Biochemist: The target is 60S ribosomal protein L28 from Mucorales: MRHFHLKRNQYWRPIVNLDQIWSLAGEGVREKYKNTEKVPVVDALQNGYGKVLAKGKVGQPIIVRTRFVSRRAEEKIKAAGGVVELIA

The starting nanobody, numbered sequentially along its chain, is: QVQLQESGGGLVQPGGSLRLSCAASGDISSFNAMGWYRQAPGHQRELVAVKIRDGSTEYTESVKGRFTISRDNARKMVYLQMNSLKPEDTAVYYCNALLLRRDGGEWYKHSYWGQGTQVTVSS

Structural biologist: All the structures and effects here are computed predictions, judged at the binding interface rather than measured.

Biochemist: What does Val50Leu/Leu98Met/Tyr108Gln do to the nanobody?

Structural biologist: Val50 in CDR2 rests on target Ala79, while in CDR3, Leu98 meets target Gly81 and Tyr108 meets target Glu37 and Lys38. Predicted affinity decreases sharply. No reliable complex emerges, so no single swap can be blamed.

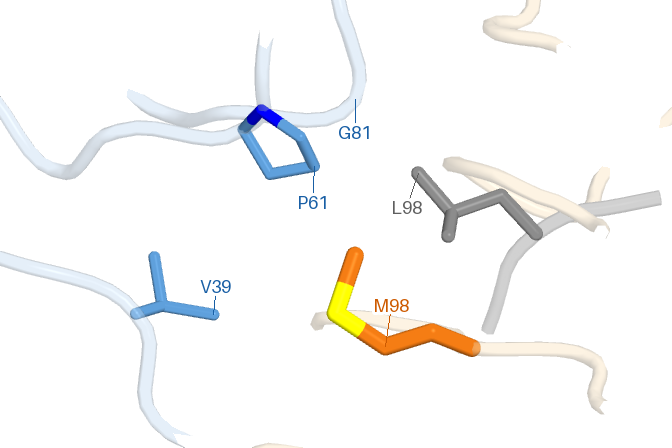
Leu98Met is shown near target Val39, Pro61 and Gly81, with the old side chain gray, the new one orange and the target's residues blue. The close-ups each come from a single predicted structure, whose polar contacts are dashed; the text counts only contacts that most of the models share.

Biochemist: And Ile52Ser/Leu98Asn/Tyr108Thr?

Structural biologist: The same two CDR3 positions change, along with CDR2's Ile52, which lies against target Lys78 and Ala79. This variant is predicted to bind much more weakly. Its placement is uncertain, but these small polar groups may sacrifice hydrophobic packing.

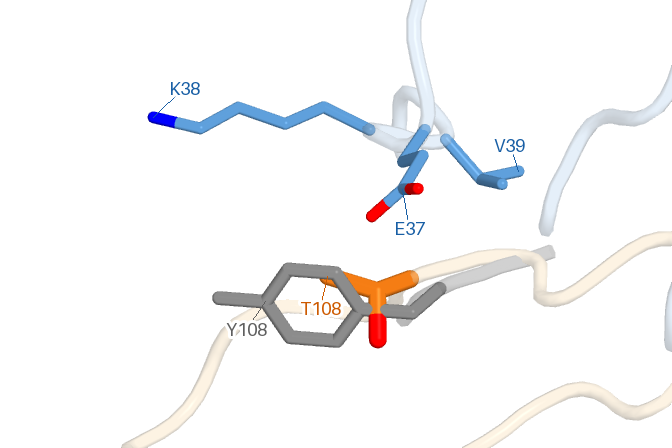
Tyr108Thr is shown beside target Glu37, Lys38 and Val39.

Biochemist: What about Ser56Ala/Ser111Tyr?

Structural biologist: Ser56 in CDR2 touches target Glu75, and Ser111 in CDR3 has no consistent partner. Predicted affinity increases, making this the best design so far. Ala56 keeps its contact, Tyr111 grazes target Pro61 and Ala80, and binder Lys109 gains a hydrogen bond to target Tyr33's backbone. That bond may help, though either swap could be responsible.

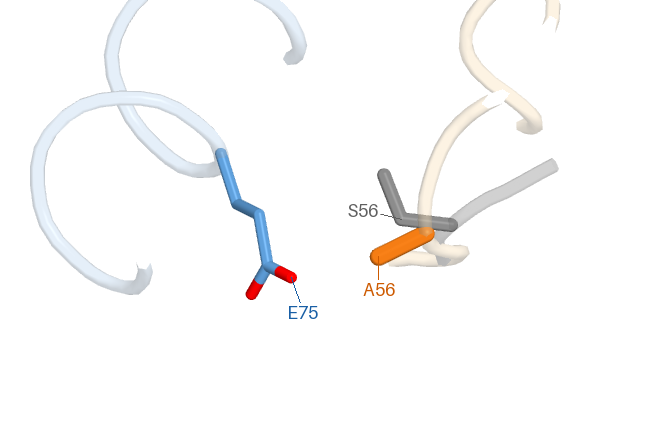
Ser56Ala is shown beside target Glu75.

Biochemist: On that background, what does Ile52Thr/Arg53Lys/Asp54Glu do?

Structural biologist: Ile52 contacts target Lys78 and Ala79, while the other two make no lasting contact in this design. The variant is predicted to bind more tightly, and all three swaps carry forward. Thr52 preserves the packing and Lys53 stays free. Glu54 lies against target Lys78 and forms a salt bridge with it, so glutamate's extra reach may contribute.

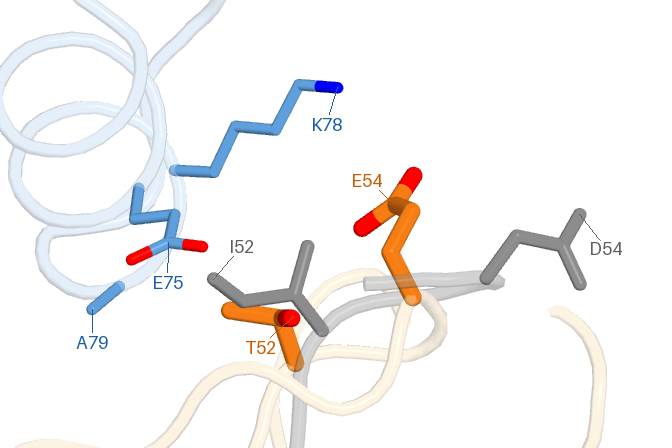
Ile52Thr/Asp54Glu is shown with target Glu75, Lys78 and Ala79.

Biochemist: How does Glu54Arg/Leu100Trp fare?

Structural biologist: Glu54 holds that bridge, and CDR3's Leu100 covers target Gly81 and Gly82. Predicted affinity decreases greatly, with no convincing bound arrangement. Arginine could repel target Lys78, and tryptophan could crowd the glycines.

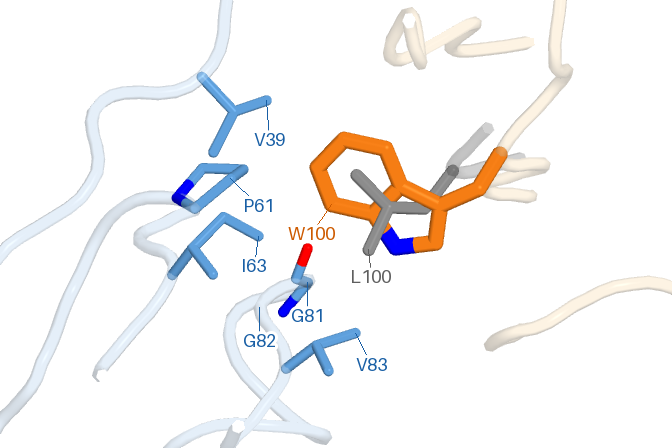
Leu100Trp is overlaid on the earlier design's pose near target Gly81, Gly82 and Val83.

Biochemist: And Leu98Ile/Tyr108Phe/Lys109Asn?

Structural biologist: Leu98 and Tyr108 have their original partners. Lys109 hydrogen-bonds to the target backbone at Tyr33, Thr36 and Lys38, and pairs main chains with target Glu37. Predicted binding is far weaker. The complex is unresolved, but asparagine may be too short to maintain that network.

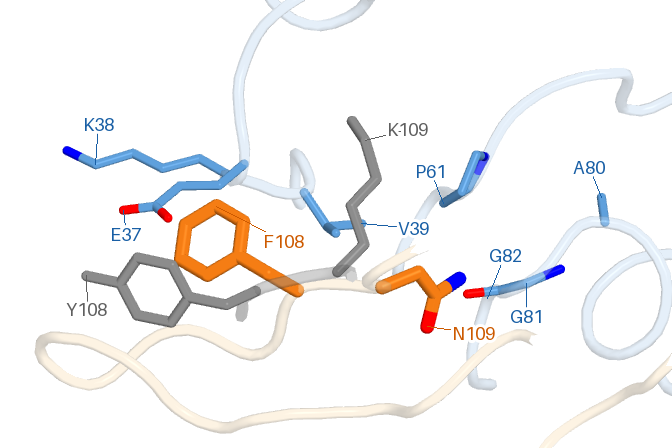
Tyr108Phe/Lys109Asn is overlaid on the earlier design's pose near target Glu37, Lys38 and Val39.

Biochemist: What happens with Leu98Gly/Tyr108Trp/Tyr111Arg?

Structural biologist: Leu98 sits on target Gly81, Tyr108 lies along target Glu37 and Lys38, and Tyr111 brushes target Pro61. Predicted affinity decreases steeply. Trp108 keeps both partners and Arg111 makes only glancing contact, while Gly98 loses its hold. Binder Trp107 trades packing against target Val39 for contact with target Glu85, and Lys109 loses its bond to target Lys38. Glycine may leave a gap and loosen the loop.

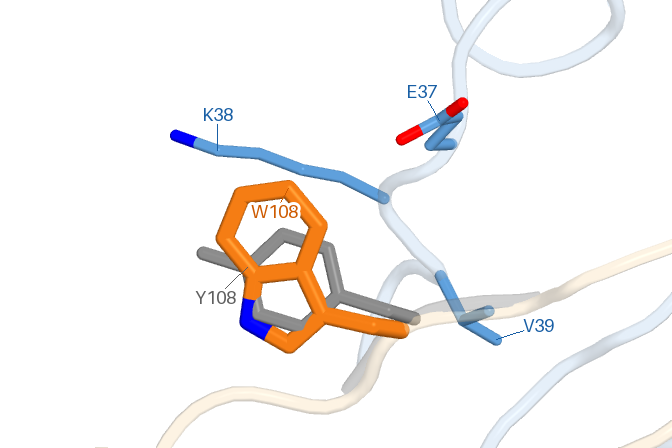
Tyr108Trp is shown with target Glu37, Lys38 and Val39.

Biochemist: What about Ala56Met/Leu100Tyr/Tyr111Trp?

Structural biologist: On the target, Ala56 meets Glu75, Leu100 covers the two glycines, and Tyr111 skims Pro61. The variant is predicted to bind far more weakly. All three side chains grow, so crowding is plausible, but there is no dependable structure to confirm it.

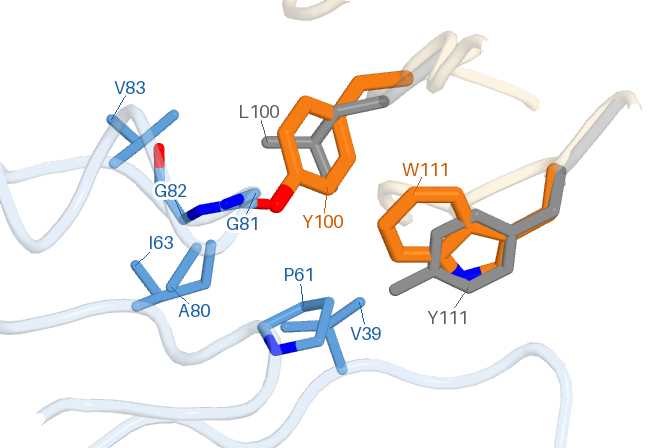
Leu100Tyr/Tyr111Trp is overlaid on the earlier design's pose near target Pro61, Gly81 and Gly82.

Biochemist: And Ala33Arg/Ala56Ile/Arg101Ser?

Structural biologist: Ala33 in CDR1 only just reaches target Lys78 and Ala79, Ala56 touches target Glu75, and CDR3's Arg101 has no regular partner. Predicted affinity increases, and this becomes the best design so far. Arg33 hydrogen-bonds to target Ala79's backbone, Ile56 spans target Glu75 and Lys78, and Ser101 stays free. The added reach seems to outweigh lost packing, as binder Val50 and Thr52 leave target Ala79, and Trp107 leaves target Val39.

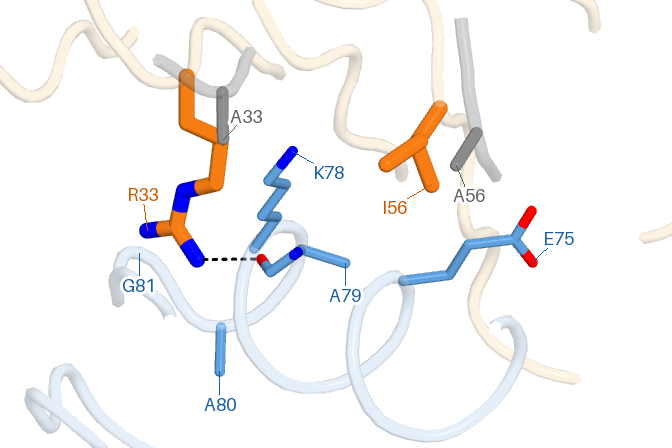
Ala33Arg/Ala56Ile is shown with target Glu75, Lys78 and Ala79.

Biochemist: From there, what does Tyr108His/Lys109Arg do?

Structural biologist: Tyr108 lies along target Glu37 and Lys38, and Lys109 bonds to the target backbone at Tyr33, Thr36 and Glu37. Predicted affinity decreases. Arg109 adds a hydrogen bond to target Lys34's backbone, but His108 loses target Glu37. The extra bond may not repay the smaller ring's lost packing.

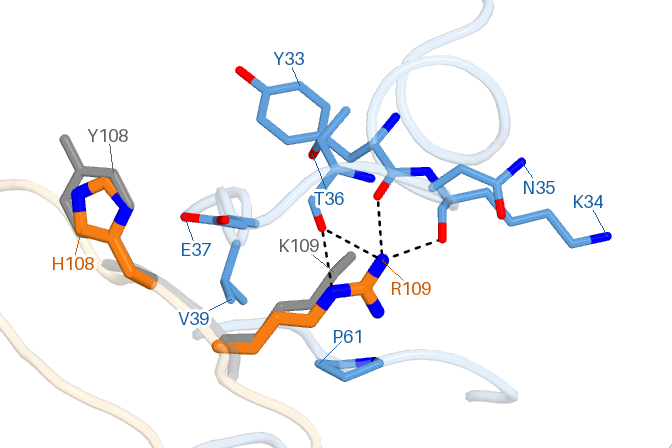
Tyr108His/Lys109Arg is shown with target Tyr33, Lys34, Thr36 and Glu37.

Biochemist: How about Arg33Lys/Glu54Ser?

Structural biologist: Arg33 bonds to target Ala79, and Glu54 pairs with target Lys78. This variant is predicted to bind more weakly. Lys33 keeps the bond and adds packing against target Ala80 and Gly81, but Ser54 scarcely reaches target Lys78. The missing salt bridge is the likeliest cost.

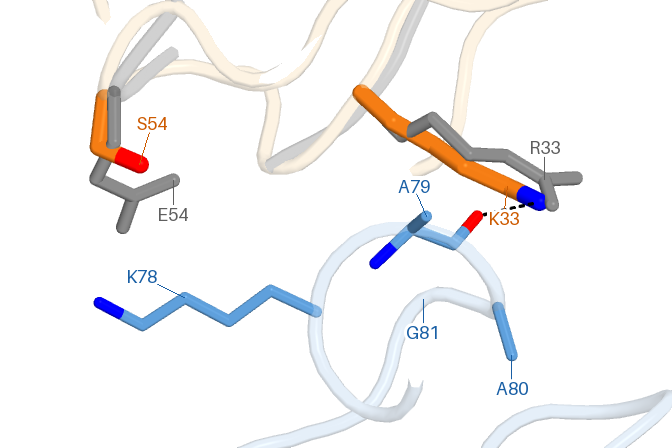
Arg33Lys/Glu54Ser is shown with target Lys78, Ala79, Ala80 and Gly81.

Biochemist: And Leu98Ile/Leu100Phe/Lys109Arg?

Structural biologist: The leucines cover target Gly81 and Gly82, while Lys109 holds the backbone around target Glu37. There is a large decrease in predicted affinity. No trustworthy complex results, though altered branching or a bulky ring may fit the glycines poorly.

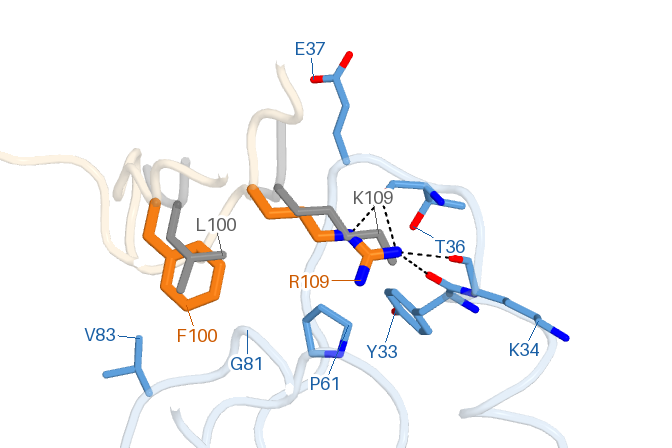
Leu100Phe/Lys109Arg is shown with target Tyr33, Glu37, Gly81 and Val83.

Biochemist: What comes of Leu98Pro/Leu100Ile/Arg102Val?

Structural biologist: Besides those leucines, this replaces CDR3's Arg102, which forms a salt bridge with target Glu85. Predicted binding is much weaker, with no clear docking position. Valine cannot pair charges, and proline may distort the loop.

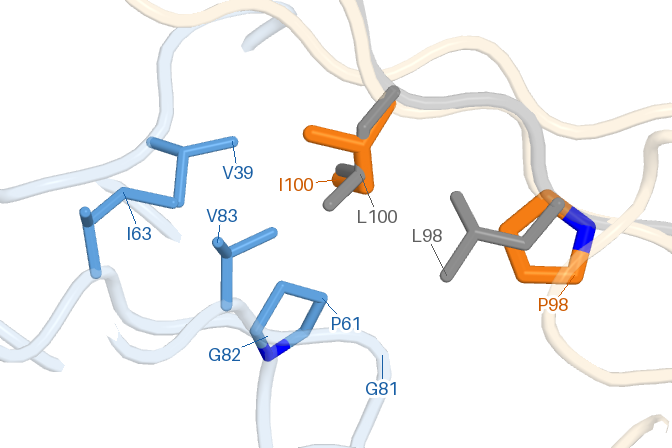
Leu98Pro/Leu100Ile is shown near target Gly81, Gly82 and Val83.

Biochemist: What about Arg33Lys/Thr52Val/Arg102Asn?

Structural biologist: Their target partners are Ala79, Lys78 and Glu85, respectively. Predicted affinity decreases sharply. Lys33 retains the backbone bond and Val52 touches target Lys78 and Ala79, but Asn102 loses contact, and binder Ile56 slips off target Lys78. Losing the bridge to target Glu85 probably matters most.

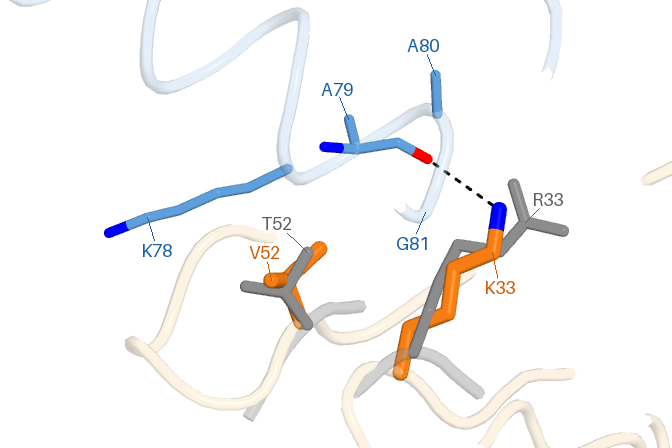
Arg33Lys/Thr52Val is shown with target Lys78, Ala79 and Gly81.

Biochemist: And Ile56Arg/Trp107Glu/Lys109Leu?

Structural biologist: Ile56 rests on target Glu75 and Lys78. Trp107 covers target Ile63 and Val83 and pairs backbones with target Val39, while Lys109 supplies its hydrogen bonds. The variant is predicted to bind far more weakly. Its contacts are uncertain, but glutamate probably suits the hydrophobic patch poorly, and leucine's side chain cannot donate hydrogen bonds.

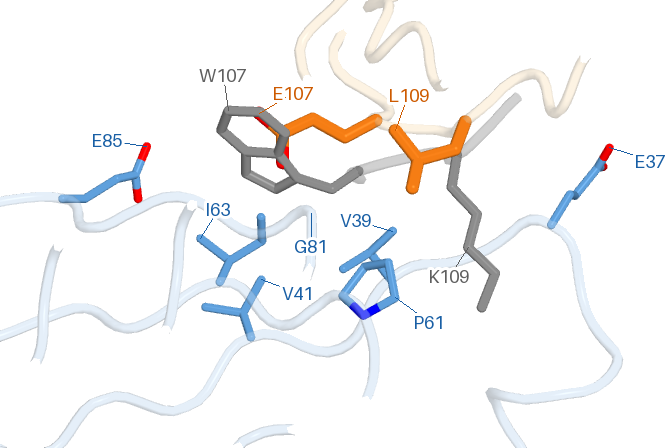
Trp107Glu/Lys109Leu is overlaid on the earlier design's pose near target Glu37, Val39 and Ile63.

Biochemist: How does Glu54Asp/Asp103Tyr/His110Lys fare?

Structural biologist: Glu54 bridges to target Lys78, and the two CDR3 residues have no stable contacts. Predicted affinity is essentially unchanged, so the swaps are not kept. Asp54 retains the bridge, Tyr103 and Lys110 stay free, and binder Val50 regains target Ala79. Either acid seems adequate here.

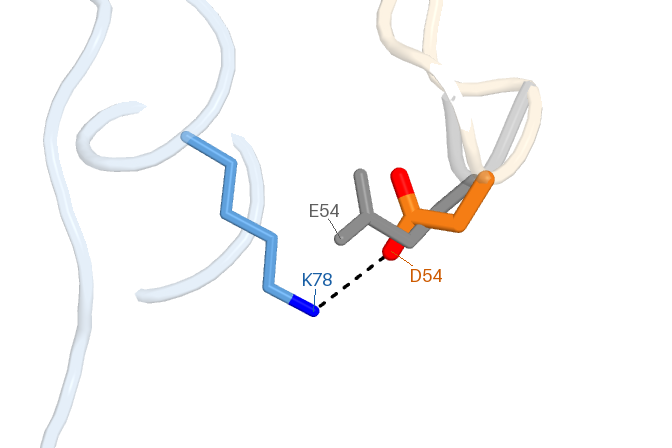
Glu54Asp is shown beside target Lys78.

Biochemist: Which design is best overall?

Structural biologist: The one carrying Ala33Arg/Ile52Thr/Arg53Lys/Asp54Glu/Ser56Ile/Arg101Ser/Ser111Tyr. It has a confidently modelled interface and is predicted to bind much more tightly than the start: QVQLQESGGGLVQPGGSLRLSCAASGDISSFNRMGWYRQAPGHQRELVAVKTKEGITEYTESVKGRFTISRDNARKMVYLQMNSLKPEDTAVYYCNALLLSRDGGEWYKHYYWGQGTQVTVSS

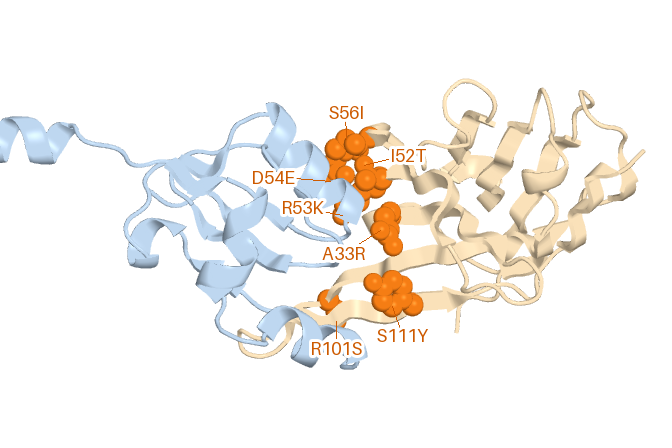
The final complex is shown with the target pale blue, the binder pale orange and side chains that differ from the start as orange spheres.

Biochemist: What does this target want from a binder?

Structural biologist: The predictions favor a CDR3 that pairs backbones with target Glu37 and Val39. There, Trp107 covers a hydrophobic patch, Tyr108 provides aromatic packing, and Lys109 reaches the target's backbone. They also favor leucines at binder positions 98 and 100, over the target's glycines, and two charge pairs: Arg102 with target Glu85, and an acid at 54 with target Lys78. A long hydrogen-bond donor at binder position 33, compact threonine at 52 and isoleucine at 56 suit the target helix around Lys78.

They disfavor removing either salt bridge, placing aromatic rings at 100, or replacing Leu98 or the stretch from Trp107 to Lys109. Every variant combines swaps, so each single-position preference remains an inference.